The surface this binder covers on its target, a bacterial polyketide cyclase, is made of a helix, the loops near it and a few strand residues. It mixes greasy side chains, including leucines and a tryptophan, with glutamines, charged residues and a glycine-rich loop.

The target sequence: MNKIAVAMGMTVLTFLPGFASGQMDASTLTKSPLGAAALEFLDLGLNQKKVDEAIDKYLAPPYTQHNPQVPDGIEGARAALTGLLKQLPGWHYDFKRVLVDGDFVTIHSHVTTGSGDRGMAVVDIFRAENGKFVEHWDVVQPVPESAANENTMF

The starting design, a 63-residue helical minibinder: EKELIKKYMKENPHQALVGQVFDRLVRYLTEEERDELYDYLRNGDYDAFSEKFRELYEKHILK

All structures and binding changes here come from computer prediction, with nothing measured in the lab. Each step makes one or more swaps in the parent sequence, meaning the best design so far, and is compared with it. At the outset, the model cannot place the binder reliably on the target.

## Step 1: Positions 9 and 20

With M9→N in the binder's first helix and Q20→L in its second, predicted affinity stays about the same. Neither version settles on the target, so there are no contacts to compare, and the starting design remains the parent sequence.

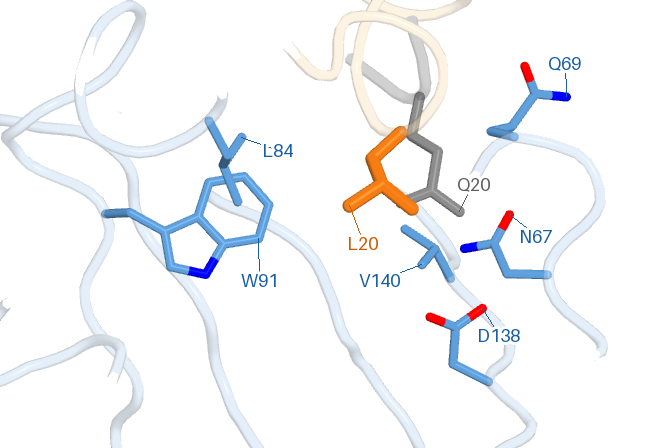
Q20→L near target N67, Q69, W91 and V140, with the old side chain gray, the new one orange and the target's residues blue. Throughout, dashed lines are the polar contacts of just the one model drawn; a bond that most other predictions lack is treated as absent in the text.

## Step 2: A loop and two helices

The swaps are H14→E in the loop before helix 2, V18→M in helix 2, and R54→T and Y57→W in helix 4. Predicted affinity increases, and all four are carried forward.

The binder now has a definite position. Its M18 lies against target Q87 and L88, T54 hydrogen-bonds to Q87, and E14 grazes the target helix. Binder W57 rests on target L88 and T113 and hydrogen-bonds to the latter. Tryptophan suits such a mixed patch, having a broad ring and a hydrogen-bond donor, though the gain cannot be assigned to any one swap.

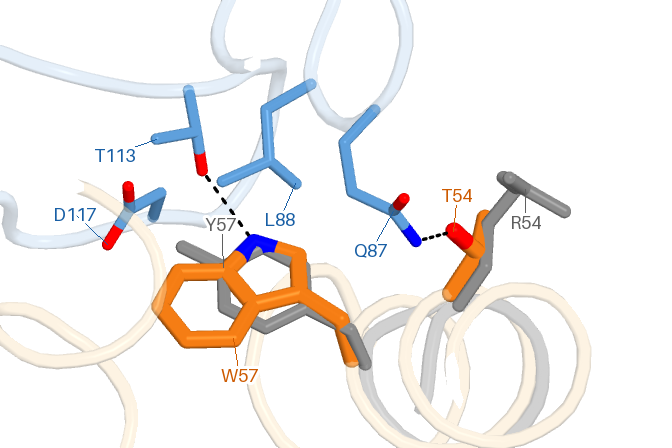
Y57→W and R54→T, with target Q87, L88, T113 and D117.

## Step 3: Positions 17, 21 and 54

Combining L17→Y and V21→M in helix 2 with T54→D decreases predicted affinity sharply. In the parent sequence, L17 sits against target V70, A80 and L84, V21 meets target W91 and M120, and T54 bonds to target Q87. The variant has no dependable placement. Added bulk on the hydrophobic patch or the new charge could be responsible.

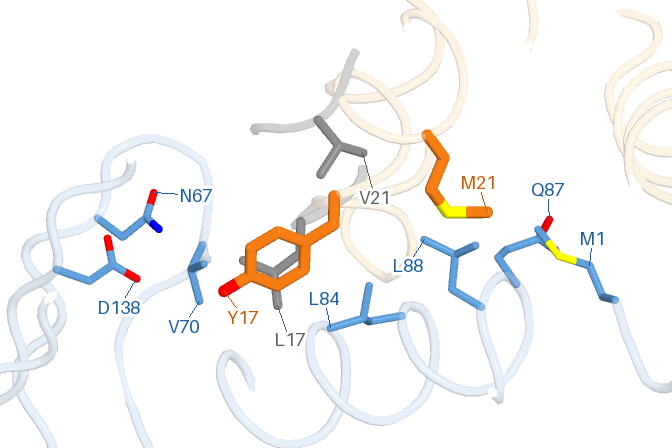
L17→Y and V21→M among target V70, L84, Q87 and L88.

## Step 4: From helix 1 into helix 2

M9→T, P13→Q, A16→I and Y28→E come next, and predicted affinity falls steeply. Beforehand, binder M9 leans on target Q69, Y28 hydrogen-bonds to target R118, and P13 and A16 skim the surface around target P71 and A80. Afterwards the binding arrangement is uncertain. A branched isoleucine may crowd a spot where alanine fits, but the other swaps are candidates too.

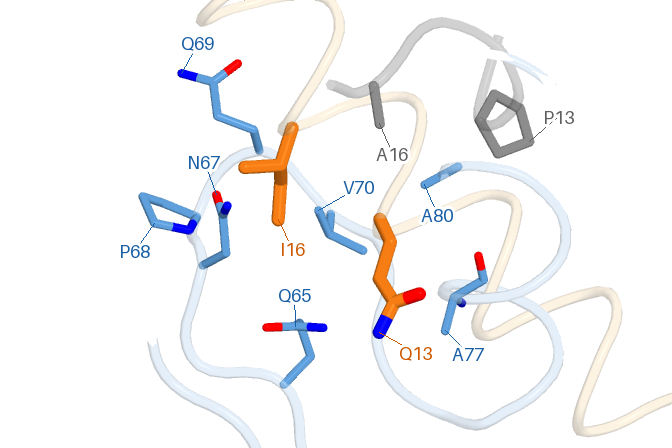
A16→I and P13→Q, with the variant laid onto the parent's pose near target Q69, V70 and A80.

## Step 5: Positions 24 and 62

R24→T in helix 2 and L62→A at the end of helix 4 bring a large decrease in predicted affinity. The parent's R24 forms a salt bridge with target D117, hydrogen-bonds to the backbone of G119 and lies along M120 and P142, while its L62 touches target G114. Threonine has neither arginine's reach nor its charge, which may be part of why this variant no longer docks convincingly.

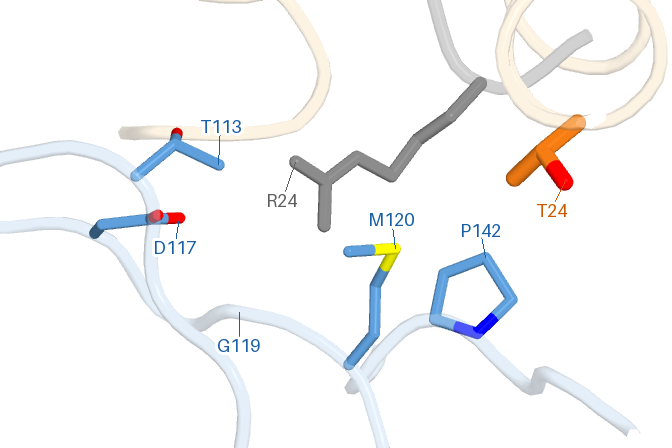
R24→T beside target D117, G119, M120 and P142.

## Step 6: Two methionines and a lysine

Here the swaps are L17→M, Q20→M and L62→K, and predicted affinity decreases greatly. Together they alter binder L17's hydrophobic contact, Q20's hydrogen bond to target N67 and L62's contact with target G114. Without a trustworthy structure for the variant, it is unclear which matters most.

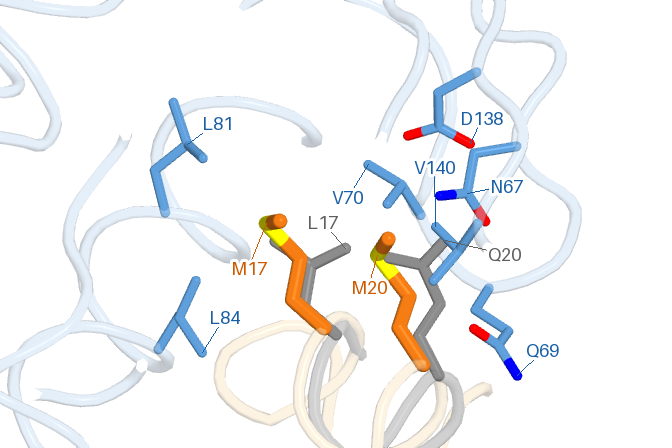
L17→M and Q20→M, with target N67, V70, L84 and V140.

## Step 7: The proline at 13

P13→I, on its own, lowers predicted affinity by a wide margin. Binder P13 only brushes target P71, A79 and A80, so its contacts hardly explain why the complex becomes uncertain. Proline restricts the backbone, and it may hold this loop in a shape that positions helix 2.

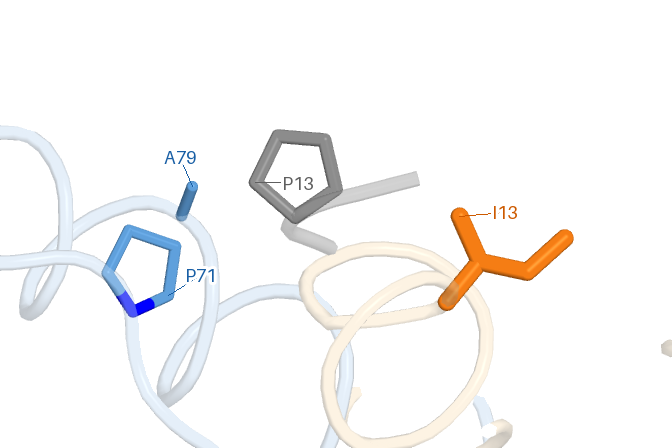
P13→I, with the variant overlaid on the parent's pose beside target P71 and A79.

## Step 8: A ring at 21

The single swap V21→F produces a steep decrease in predicted affinity. Binder V21 lies against target W91 and M120, which look like natural partners for phenylalanine, yet the model finds no clear fit for the variant. Perhaps the interface of this parent sequence cannot accommodate the larger side chain.

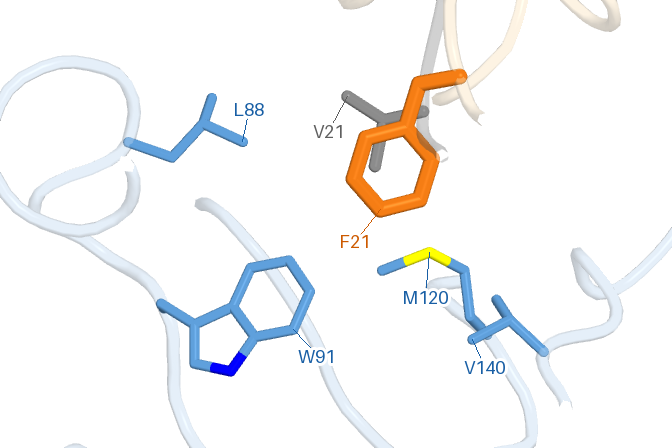
V21→F near target L88, W91, M120 and V140.

## Step 9: Positions 17 and 50

When L17→Y is paired with S50→D in helix 4, predicted affinity increases. Both swaps enter the parent sequence.

Binder Y17 keeps leucine's contacts with target V70, A80 and L84 and also reaches L81. D50 retains a backbone hydrogen bond with target Q87 but gives up the other bond serine made there. Nearby, binder A16 settles onto target V70, and V21 and F53 meet target L88, while M18 leaves L88 and V21 leaves target M120.

Fuller coverage of the target helix plausibly helps, although neither swap is isolated. Tyrosine can evidently fit at 17, which points suspicion at its companions in step 3.

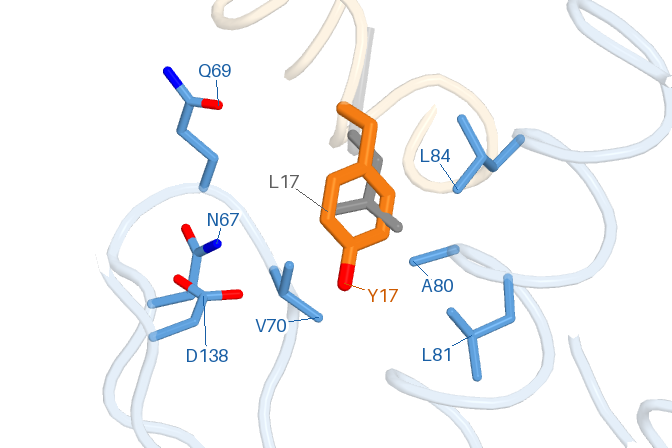
L17→Y against target V70, A80, L81 and L84.

## Step 10: Positions 14 and 19

After E14→L and G19→S, predicted affinity is far lower. Both original residues make only glancing contact, E14 with the target helix and G19 with target Q69, so contacts say little about why the variant's placement is unreliable. Leucine may be a poor match for the edge of the interface, or position 19 may have little room for a side chain.

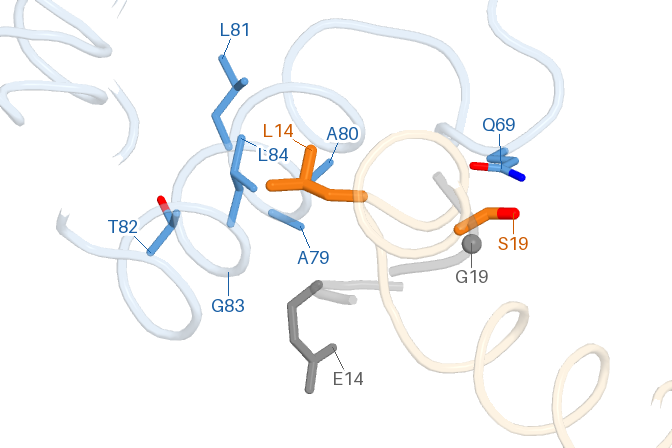
E14→L and G19→S, with the variant laid onto the parent's pose near target Q69, A79, G83 and L84.

## Step 11: The loop at 44

G44→K, in the loop before helix 4, increases predicted affinity and is kept. Neither glycine nor lysine makes a lasting contact with the target, so the interface offers no explanation. An indirect effect on the binder's shape or charge is possible.

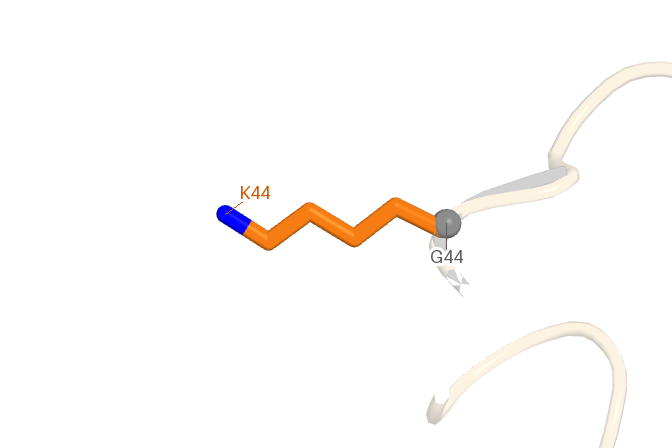
G44→K, with no target residue close enough to be drawn.

## Step 12: Revisiting position 21

V21→F is tried on the updated parent sequence, and predicted affinity decreases. The complex stays well defined this time. The ring keeps valine's contacts with target L88 and W91 and adds L84 and M120.

Its neighbours lose out, however. Binder Q15 drops its hydrogen bond to target Q87, Y17 comes away from target L81, and R24 from target M120. The ring appears to make room for itself at their expense.

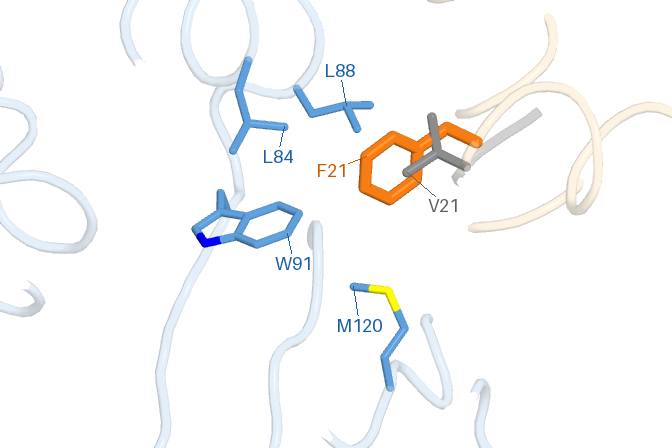
V21→F among target L84, L88, W91 and M120.

## Step 13: Positions 17, 24, 28 and 50

Making Y17→L, R24→Q, Y28→V and D50→L together decreases predicted affinity heavily. The set removes the ring that reaches target L81, the charge that pairs with target D117 and the tyrosine that bonds to target R118. It also puts a greasy side chain near target Q87. Any of these could contribute to the loss of a recognisable binding mode.

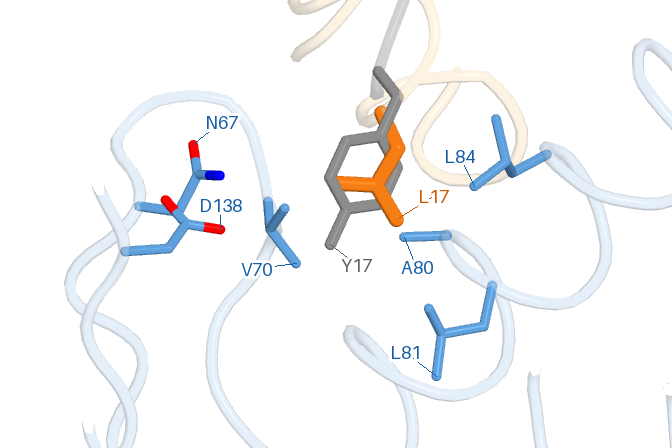
Y17→L, with target V70, A80, L81 and L84.

## Step 14: Alanine at 62

With L62→A alone, predicted affinity drops sharply. Binder L62 rests on G114 in the target's glycine-rich loop, and once it is shortened the model is unsure where the binder belongs. In this parent sequence, leucine seems to help anchor the end of helix 4.

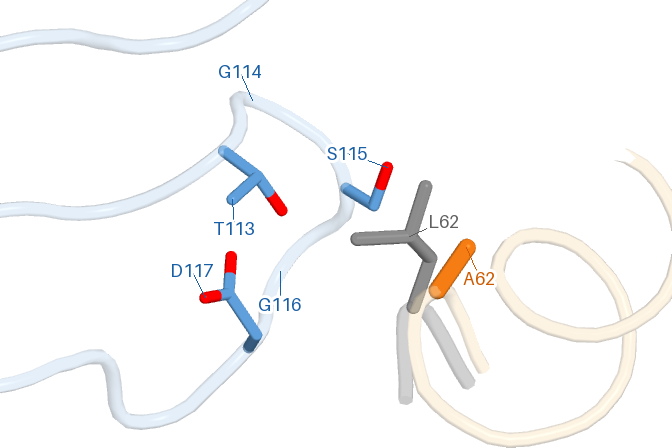
L62→A beside the target loop from T113 to D117.

## Step 15: Positions 21 and 62 together

V21→F and L62→A as a pair decrease predicted affinity, though less severely than L62→A alone. Binder F21 adds target M120 to its contacts with L88 and W91. A62 trades the contact with target G114 for a backbone-to-backbone hydrogen bond with G116, binder I61 makes a similar bond with target D117, and T54 gains one to the backbone of target Q87.

Meanwhile binder A16 parts from target V70, and R24 from target M120 and P142. The ring may allow a different seating against the loop, at some cost along helix 2.

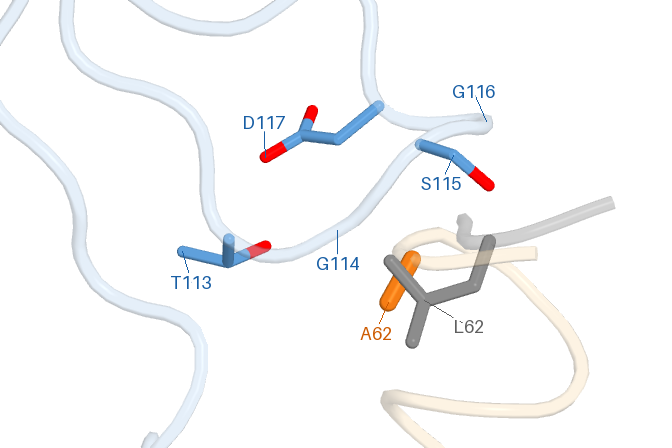
L62→A in the double swap, with target G114, S115, G116 and D117.

## Step 16: Glutamine and methionine trade places

The swaps M9→Q and Q20→M increase predicted affinity, giving a new parent sequence. Where binder M9 only grazed target Q69, Q9 hydrogen-bonds to it. Where Q20 scarcely reached target V140, M20 lies against W91, M120 and V140. Binder A16 also gains contact with target A80, while V21 loses target W91.

Both swaps make chemical sense, with an amide facing an amide and a flexible hydrophobic chain facing a greasy patch, and either may drive the gain. Q20→M was also part of step 6, so that decrease probably reflects its companions or the earlier parent.

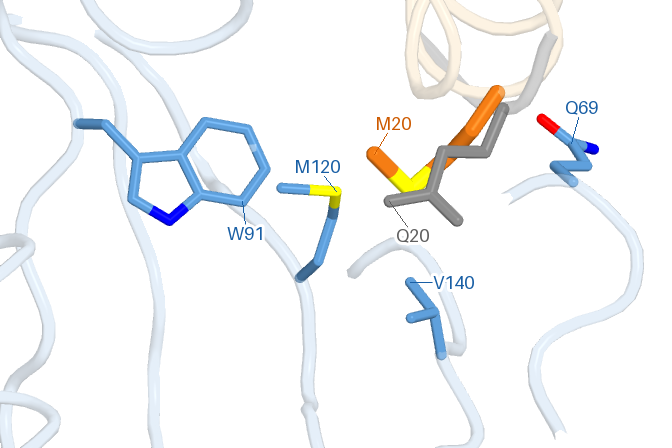
Q20→M with target Q69, W91, M120 and V140.

## Step 17: Amides at 24 and 54

R24→Q with T54→N leads to a large decrease in predicted affinity. Binder N54 still hydrogen-bonds to target Q87, now to its backbone as well. Q24 touches target M120 and P142, but being neutral it cannot keep the salt bridge to D117. Binder Q9 also loses its bond to target Q69. The missing charge pair is the likeliest cause, though R24 is not changed alone.

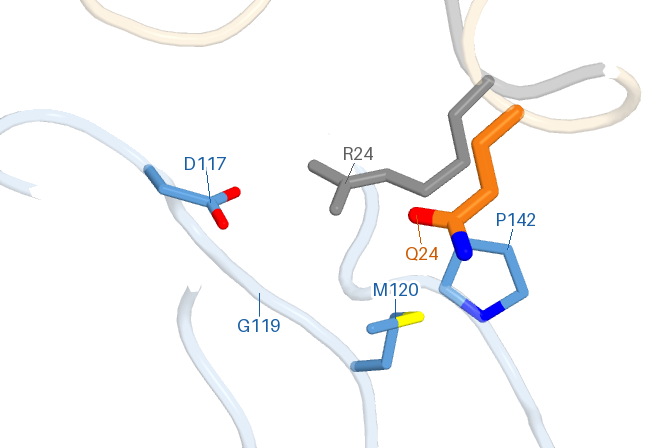
R24→Q near target D117, G119, M120 and P142.

## Step 18: Positions 15, 21 and 62

Q15→G, in the loop before helix 2, joins V21→F and L62→A. Predicted affinity increases, and all three are kept.

Binder G15 gives up glutamine's hydrogen bond to target Q87. F21 lies on target W91 and M120, where valine touched L88. Binder M20 yields W91 and M120 and picks up target Q69. A62 forms backbone-to-backbone hydrogen bonds with target S115 and G116 in place of leucine's contact with G114. Binder E14 and D50 close in on target G83 and Q87 respectively, while A16 leaves target V70.

V21→F and L62→A lowered predicted affinity earlier, both separately and together. Since step 15, the binder has acquired Q9, M20 and G15. Glycine's flexibility may let the helices adjust around the ring, or M20 may reshape the space beside it, but these steps cannot separate the possibilities.

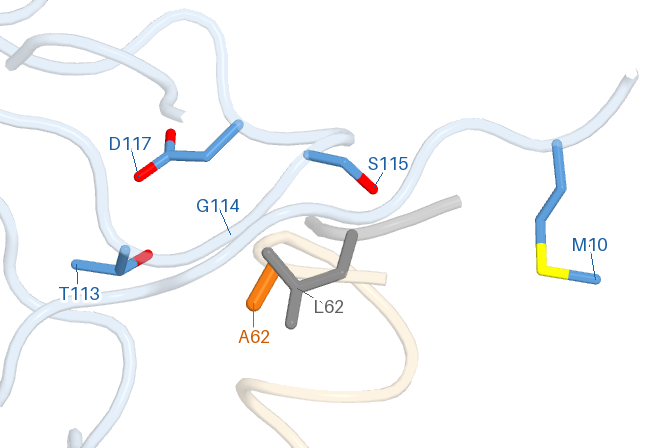
L62→A in the triple swap, with target T113, G114, S115 and D117.

## What this target wants from a binder

The design from step 18 is the best overall, with predicted affinity far above the start and a confidently modelled interface.

Its sequence: EKELIKKYQKENPEGAYMGMFFDRLVRYLTEEERDELYDYLRNKDYDAFDEKFTELWEKHIAK

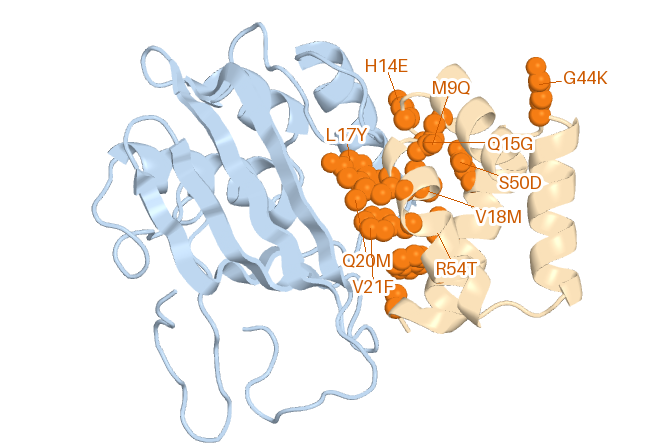
The whole final complex, with the target pale blue, the binder pale orange and side chains that differ from the start as orange spheres.

The predictions favor a hydrophobic centre supplied by binder helices 2 and 4. An aromatic Y17 covers target V70, A80, L81 and L84, with a small A16 beside it. A flexible M20 reaches target V140, F21 meets target W91 and M120, and the large ring of W57 spans target L88 and T113.

Around that centre, they favor matched polar partners. Binder R24 supplies a long, positive side chain for target D117, and Q9 an amide for target Q69. The small polar T54 hydrogen-bonds to target Q87, which binder M18 and D50 also touch. The backbone of binder I61 and A62 pairs with the target loop from S115 to D117.

The predictions argue against replacing binder R24, since every set of swaps that does so fares much worse. They also disfavor isoleucine in place of P13, and E14→L combined with G19→S. Phenylalanine at 21 and alanine at 62 are favored only in the design that also carries Q9, G15 and M20. In the other settings tried, valine and leucine give higher predicted affinity, so these two swaps should not be transplanted without their context.